An arginine on a loop of the target, a bacterial PemK/MazF family toxin from a type II toxin-antitoxin system, was the most distinctive residue of this site: the nanobody's CDR3 backbone hydrogen-bonded to it repeatedly. Every structure here was predicted, and every binding outcome was computed from those structures rather than measured.

Target sequence: MRGDIWTVAGGVFASKPRPALVIQDDRFDANDSLTVLPLTSTLVDIPLLRIPVQPSELSGLVRESHIMIDKLTTVRRASVQTRVGRLAPVQMVEVERALLVFLGIA

Starting nanobody: EVQVVESGGGLVQPGGSLRLSCAASGFTFSSDTTVIAWYRQAPGNQHERVAIIYPKDKIFYRDSVKGRFTISRDNAKNTGYLQMNSLKSEDTAVYYCATTDESLPSDPPFDLYWGQGTQVTVSS

Co-folded model of the target and the binder:
Amino acid sequence: MRGDIWTVAGGVFASKPRPALVIQDDRFDANDSLTVLPLTSTLVDIPLLRIPVQPSELSGLVRESHIMIDKLTTVRRASVQTRVGRLAPVQMVEVERALLVFLGIA
Amino acid sequence: EVQVVESGGGLVQPGGSLRLSCAASGFTFSSDTTVIAWYRQAPGNQHERVAIIYPKDKIFYRDSVKGRFTISRDNAKNTGYLQMNSLKSEDTAVYYCATTDESLPSDPPFDLYWGQGTQVTVSS
């Protein structure tokens, strides 16, 4: 579901599953791929490209992470594993605005 | 090195009470930065979260334990607690303390440091 944070399996050289934010609209759920923004535990202040997510019951995180706006990627649905949590709607709007700026739309 | 050690488990009759303790070392608890949680696992079941304290003392309980269990933290003793009242047979499980803090490495940001568990048995 759009706005959810899920774990995504690593590639052929498996590493720990990584959290990713689903940004694909739910109307495209029949698609066999899923477009996501990865989250990182490396907290670097990069304006517009890193959006903090705090630990909370809603997010399912126990440590602060940053959503990486510039690392938008598409994964196979088979690589999506476990639901971690989700973003609050107000923060999802922030992500959407940052994406539009990054992509040169707004 | 982070260490997490649970204690206080045992055998108790239904309706009884137990207080579990979670002694942590390798970092210092802080209300602003520390997450502490209690999980349990009964034979044949998956781990399930029982209670959690997020930073700034935001506390959440599993529905089945609300009103009976109380999670708390004593920062001066670097110890967390789970007070379990009105115990039922379905509360029988190994109970695990899991914790982290902003001062510790975390990758991925949902990983916790786990203890080895303490057995709680509720039986007539």
């Amino acid at each position: 579901m759009r706005g959810d944070i899920w774990t995504v399996a690593g590639g052929v050289f498996a590493s720990k599953p990584r959290p990713a934010l689903v940004i694909q609209d739910d109307r495209f759920d029949a698609n066999d791929s899923l477009t996501v923004l990865p989250l990182t535990s490396t907290l670097v202040d990069i304006p517009l490209l890193r959006i903090p997510v705090q630990p909370s019951e809603l997010s399912g995180l126990v440590r602060e992470s940053h959503i990486m706006i510039d690392k938008l990627t598409t994964v196979r649905r088979a690589s999506v594993q476990t639901r971690v949590g989700r973003l609050a709607p107000v923060q999802m709007v922030e992500v959407e605005r940052a994406l539009l700026v990054f992509l040169g739309i707004a | 090195e982070v260490q997490v050690v649970e204690s206080g488990g045992g055998l108790v009759q239904p309706g009884g009470s137990l207080r579990l303790s979670c002694a942590a070392s390798g970092f210092t608890f802080s209300s602003d930065t520390t997450v502490i949680a209690w999980y349990r696992q009964a034979p044949g079941n998956q781990h399930e979260r029982v209670a959690i304290i997020y930073p700034k003392d935001k506390i959440f309980y599993r529905d089945s334990v609300k009103g009976r269990f109380t999670i708390s933290r004593d920062n001066a003793k670097n110890t967390g607690y789970l007070q379990m009242n009105s115990l039922k047979s379905e509360d029988t499980a190994v109970y695990y303390c899991a914790t982290t803090d902003e001062s510790l490495p975390s990758d991925p940001p949902f990983d916790l440091y786990w203890g080895q568990g303490t057995q709680v048995t509720v039986s007539s």

Numbering runs sequentially along each chain, not by an antibody scheme. That arginine was target R63. Nearby, binder P109 rested against target P19 and L61, while binder D107 and D111 formed salt bridges with target R18 and K16, respectively. In CDR2, binder Y54 lay along target P55, S56 and E57. Each mutant was made from the best design so far, called the parent, and all mutations are in the binder.

## Mutant 1

The pair I52Y and S106Q was flagged for a large drop in predicted affinity. In the parent, I52 only grazed target E57, while S106 leaned on target R63 and hydrogen-bonded through its backbone to target S41. Both replacements were bulkier, so crowding is plausible, but the mutant had no reliable pose to confirm it.

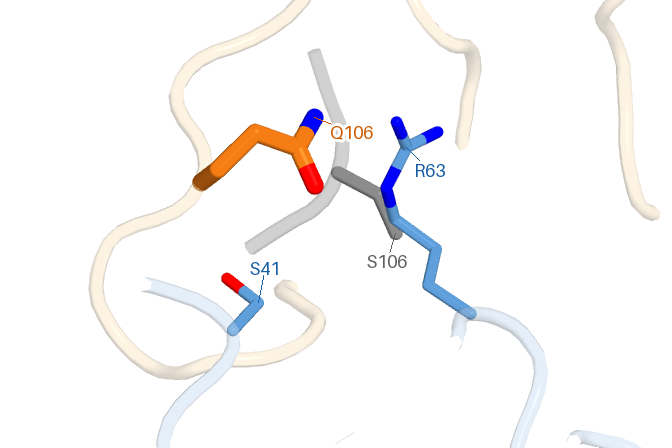
S106Q beside target S41 and R63, with the old side chain gray, the new one orange and target residues blue. Dashes in these pictures mark polar contacts in a single prediction; the discussion ignores those that don't recur across predictions.

## Mutant 2

With D101N and L104Y, the binder was predicted to bind far less avidly. Both original CDR3 residues had held target R63 through their backbones, and the mutant could not be placed with confidence. A new side chain keeps those backbone atoms, so the harm may have come through loop shape.

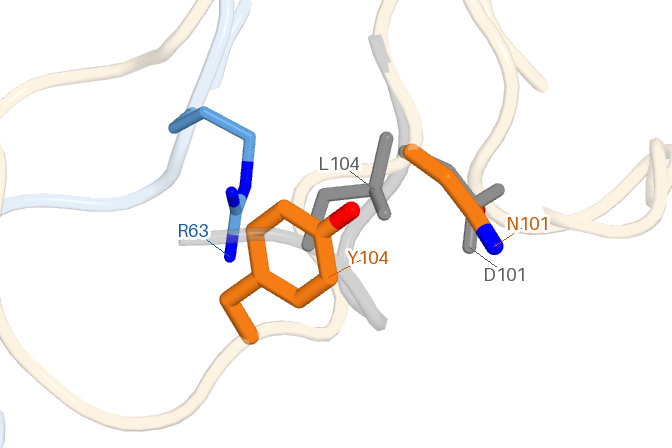
D101N and L104Y near target R63, overlaid on the parent's pose.

## Mutant 3

The predicted effect of Y54H with P109Y was much weaker binding. Y54 had hydrogen-bonded to target E57 and the S56 backbone, and P109 had paired backbone to backbone with target V62 and R63. No dependable pose emerged, and with both patches altered, neither mutation could be blamed alone.

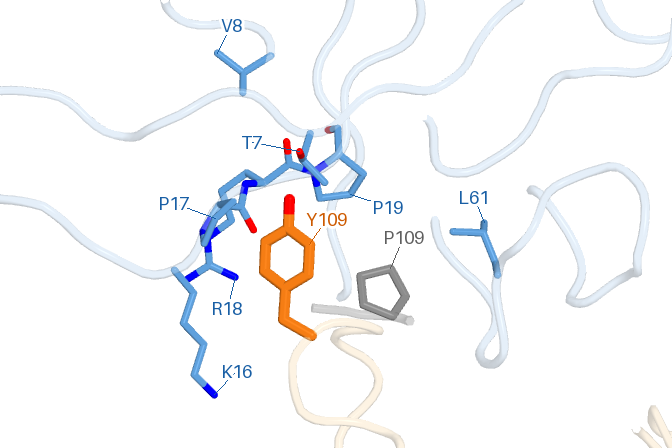
P109Y on the parent's pose, among target residues including R18, P19 and L61.

## Mutant 4

I'd call Y54D, L104I and D107M together a heavy loss for predicted binding. Methionine could not keep D107's salt bridge to target R18, and D54 would bring a negative charge near target E57. Isoleucine also added branching next to a backbone that had bonded to target R63. These remained suspicions, since the pose was unresolved.

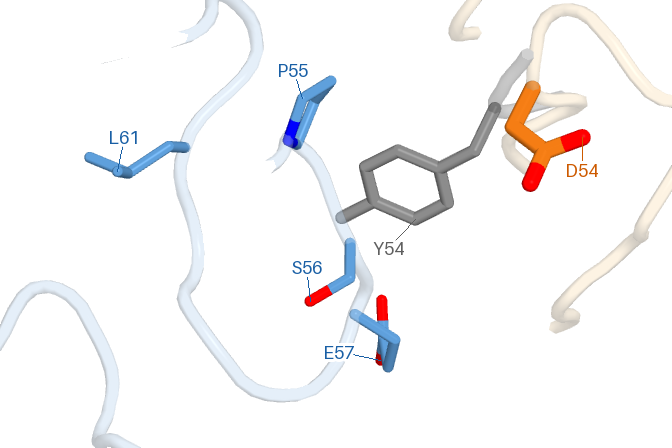
Y54D on the parent's pose, with target P55, S56, E57 and L61.

## Mutant 5

Assessed together, E102V and P109A fell far short of the parent in predicted binding. Valine removed a charge that had sat unfavorably near target E64, while alanine removed the ring lying against target P19 and L61. Losing proline's packing and rigidity may have outweighed any relief, though there was no trustworthy complex to inspect.

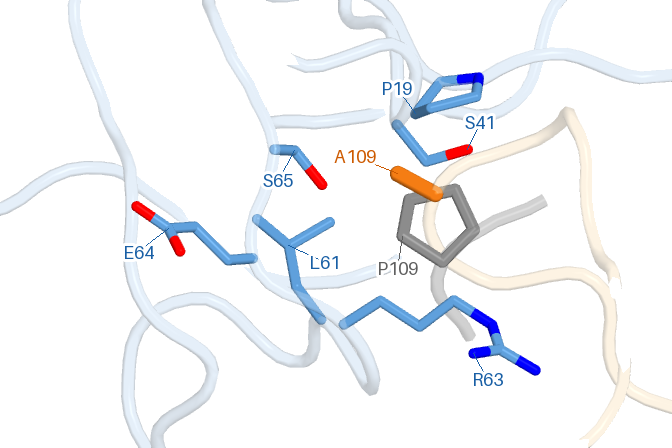
P109A with target P19, S41, L61, R63, E64 and S65.

## Mutant 6

Had P55G and L104N been adopted, the predicted hold on the target would have been far weaker. Binder P55 had touched the target's own P55, and the L104 backbone had bonded to target R63. Glycine may have loosened CDR2 and asparagine may have reshaped CDR3, but the mutant's placement was uncertain.

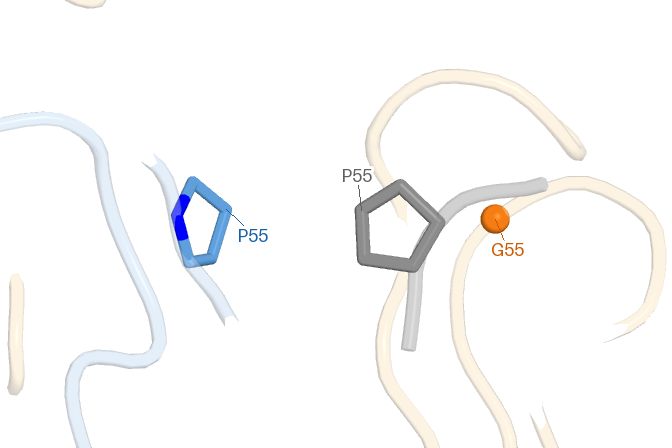
Binder P55G opposite target P55, overlaid on the parent's pose.

## Mutant 7

The combination T33S, D107P and P108N registered a rise in predicted affinity and became the parent. Position 33 in CDR1 made no steady contact before or after. P107 gave up the salt bridge to target R18 and the backbone bond to target K16, and merely brushed target S41. N108 traded packing on target K16 for glancing contacts with target K16 to P19 and S41, and binder S106 slipped off target R63. These thinner contacts did not explain the gain.

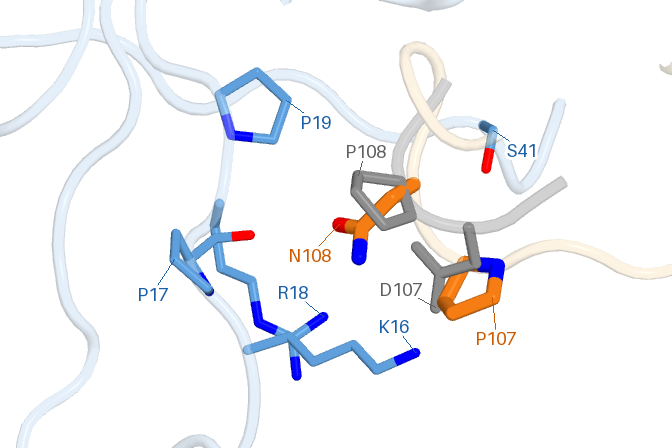
D107P and P108N with target K16, P17, R18, P19 and S41.

## Mutant 8

With P109L and F110W, the binder was expected to bind less avidly. Both side chains reached more of the target, L109 adding L39 and S41, and W110 adding P17, R18 and V84. However, position 109 lost its backbone pairing with target R63, and binder E102 lost a salt bridge to target R63 and a hydrogen bond to the target E64 backbone. The wider packing apparently did not repay those polar losses.

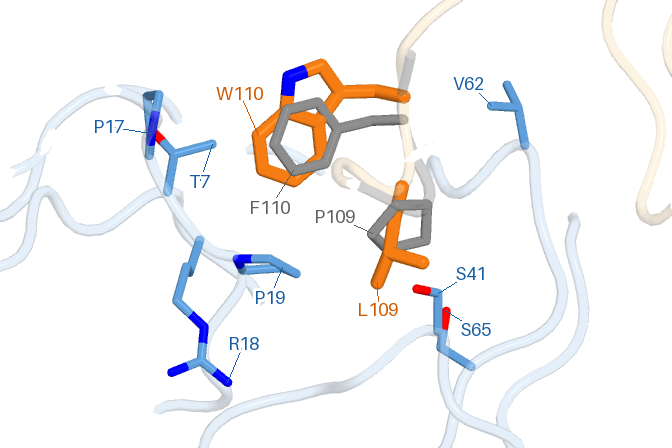
P109L and F110W among target residues including T7, P19, S41 and V62.

## Mutant 9

The computed effect of N108Y with P109M was much weaker binding, and no credible pose was found. N108 had only skimmed the target, whereas P109 had nestled against target P19, L61 and S65. A bulky ring beside a flexible methionine may have been unable to preserve that turn.

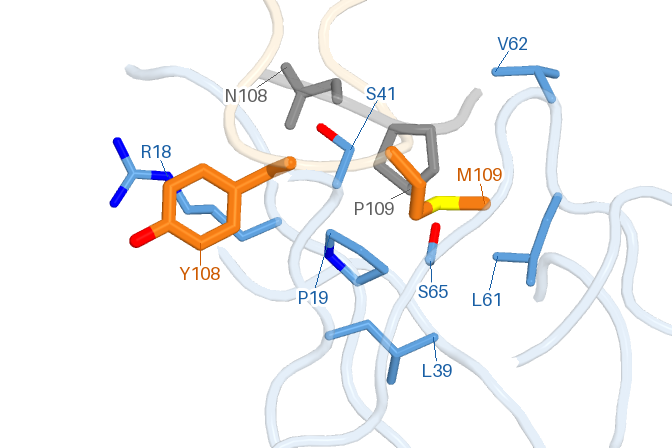
N108Y and P109M among target residues including R18, P19, L61 and S65.

## Mutant 10

I'd rate S106R, F110L and L112D a major setback for modelled binding. F110 had covered target T7 and P19, L112 had met target V62, and the S106 backbone had bonded to target S41. Aspartate is a poor partner for valine, and arginine might repel target R63, but the pose was too uncertain to test either idea.

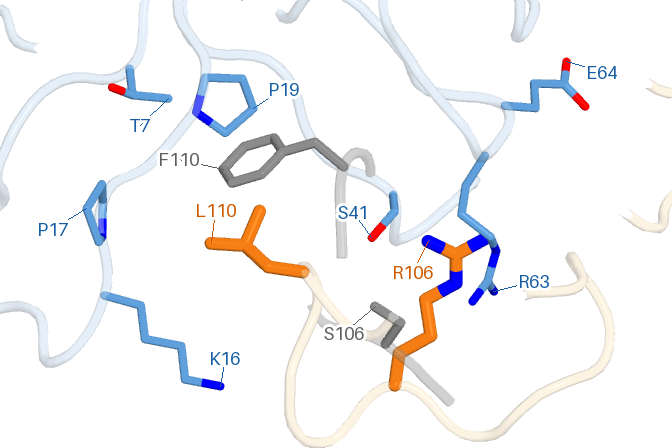
S106R and F110L on the parent's pose, near target T7, P19, S41 and R63.

## Mutant 11

On assessment, I52Y with Y54Q greatly underperformed the parent in predicted binding. Glutamine removed the ring that lay along target P55 to E57. A tyrosine at 52, where isoleucine had scarcely reached target E57, evidently did not compensate, and the binder had no convincing placement.

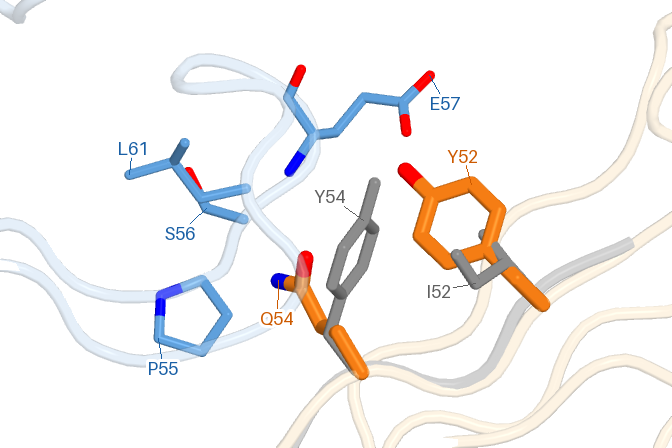
I52Y and Y54Q on the parent's pose, with target P55, S56, E57 and L61.

## Mutant 12

Had Y54N and P109W been kept, the target would have been held far more weakly, by prediction. Asparagine offered less surface to target P55 to E57, and tryptophan was probably too large for proline's place between target P19 and L61. The model gave no reliable new contacts.

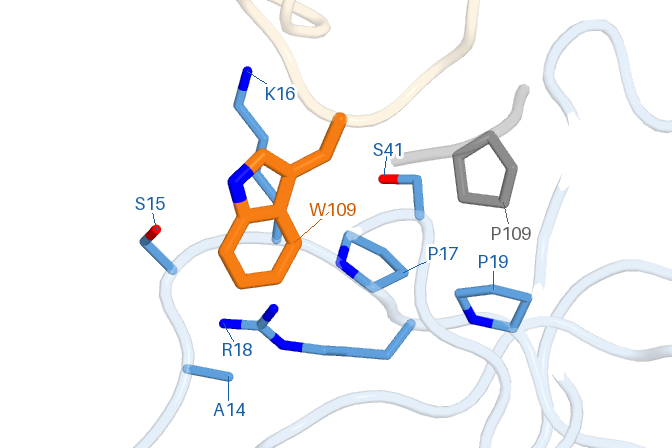
P109W on the parent's pose, with target A14 to P19 and S41.

## Mutant 13

The pair I52R and F60N sent predicted affinity sharply down. Arginine might in principle have paired with target E57, which I52 had hardly touched, but no firm pose supported that. Asparagine meanwhile removed the F60 ring that had rested on the same glutamate, a possible source of the loss.

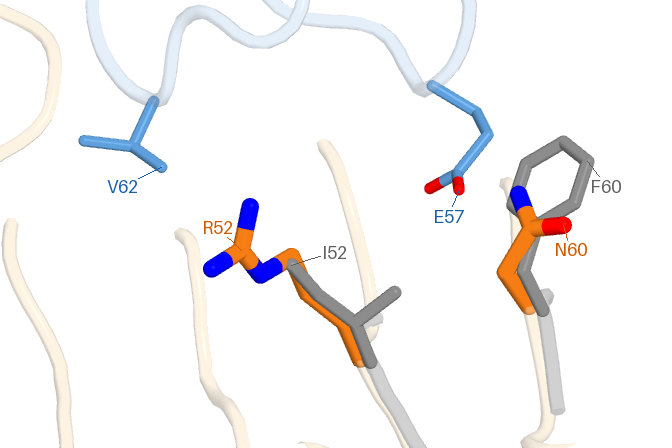
I52R and F60N with target E57 and V62.

## Mutant 14

With I52L and Y54G, the binder was modelled as binding far less avidly, and its position was left in doubt. Leucine was a conservative change at a marginal contact with target E57. Glycine erased the whole side chain that had packed and hydrogen-bonded along that target loop, making it the likelier cause.

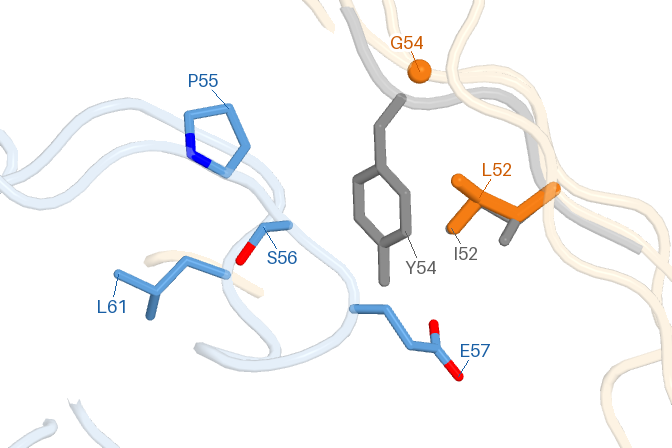
I52L and Y54G on the parent's pose, with target P55, S56, E57 and L61.

## Mutant 15

The expected effect of Y54N with D101H was weaker binding. The nanobody adopted a different pose, in which N54 left target P55 to E57 and hydrogen-bonded to the target V62 backbone. H101 made no steady contact, whereas the D101 backbone had bonded to target R63. The new arrangement seemed a poor substitute for those anchors.

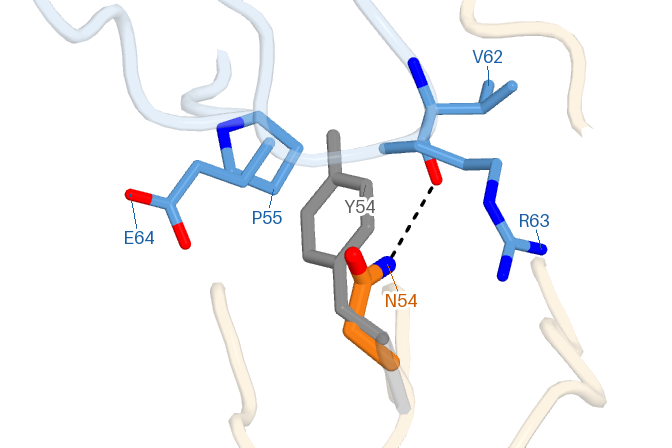
Y54N with target P55, V62, R63 and E64, the parent overlaid on the mutant's pose.

## Mutant 16

I'd call E102V with P107D a big win for predicted binding, and it became the parent. V102 lost glutamate's salt bridge to target R63 and its contacts with target E64, but kept the backbone bond and packing on R63. Where P107 had only brushed target S41, the restored aspartate formed a salt bridge with target R18 and hydrogen bonds through its backbone to target R18, T40 and S41.

Elsewhere, binder H47 met target T82, and binder R49 and Y54 exchanged their earlier contacts with target E57 for bonds to the target backbone at E57 and L61, respectively. The D107 network is an appealing explanation, but neither mutation was tested alone. E102V had fared badly alongside P109A, which suggests that its partners mattered.

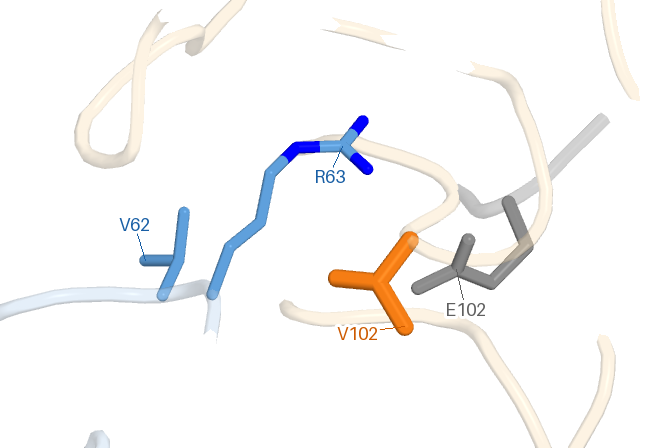
E102V with target V62 and R63, the parent overlaid on the mutant's pose.

## Mutant 17

Assessed as a pair, S106D and L112F outperformed the parent in predicted binding and were kept. D106 retained the backbone bond to target S41 but not the packing on target R63 that serine had regained. F112 sat on target V62 as leucine had, now joined by binder T100 and V102. Binder D111 swapped its salt bridge with target K16 for a backbone bond, while binder H47 left target T82 and P109 lost its backbone pairing with target R63. Fuller burial of V62, or more negative charge near a basic surface, may have tipped the balance.

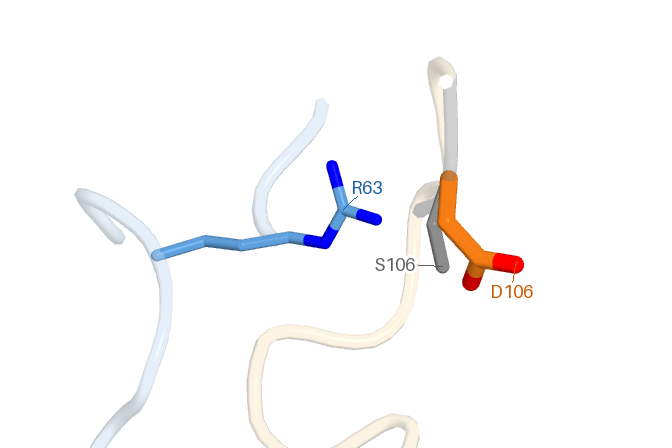
S106D beside target R63.

## What the target wants

Mutant 17 was the best design overall, with far better predicted binding than the start. It carried T33S, E102V, S106D, P108N and L112F, and its modelled interface was confident.

Final nanobody: EVQVVESGGGLVQPGGSLRLSCAASGFTFSSDSTVIAWYRQAPGNQHERVAIIYPKDKIFYRDSVKGRFTISRDNAKNTGYLQMNSLKSEDTAVYYCATTDVSLPDDNPFDFYWGQGTQVTVSS

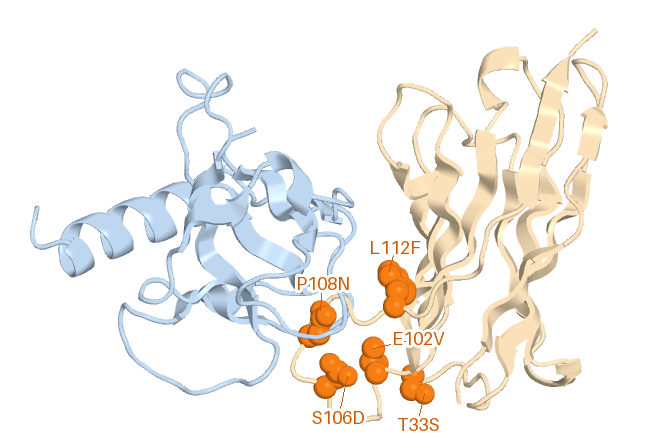
The final complex, with the target pale blue, the binder pale orange and side chains that differ from the start as orange spheres.

The predictions favored a CDR3 shaped to offer its backbone, with binder positions 101, 102 and 104 bonding to target R63 and positions 106 to 108 to target S41. The best design paired binder D107 with target R18 and binder D111 with target R63, while its polar N108 bonded to the target P17 backbone. Proline was preferred at 109, against target P19, L39 and L61, with F110 covering target T7, P19 and V84. Target V62 was best served by a largely nonpolar surround of binder V35, T100, V102 and F112. In CDR2, the predictions favored tyrosine at 54, bonding to the target S56 and L61 backbone, and an aromatic ring at 60 against target E57.

They argued against replacing binder Y54 or P109, since every mutant that did so ranked lower, even when packing widened. Changes at binder 52 and 104, and a charge at 112, also appeared only in much poorer mutants. Because every mutant combined mutations, these preferences are firmer for the combinations than for any single residue.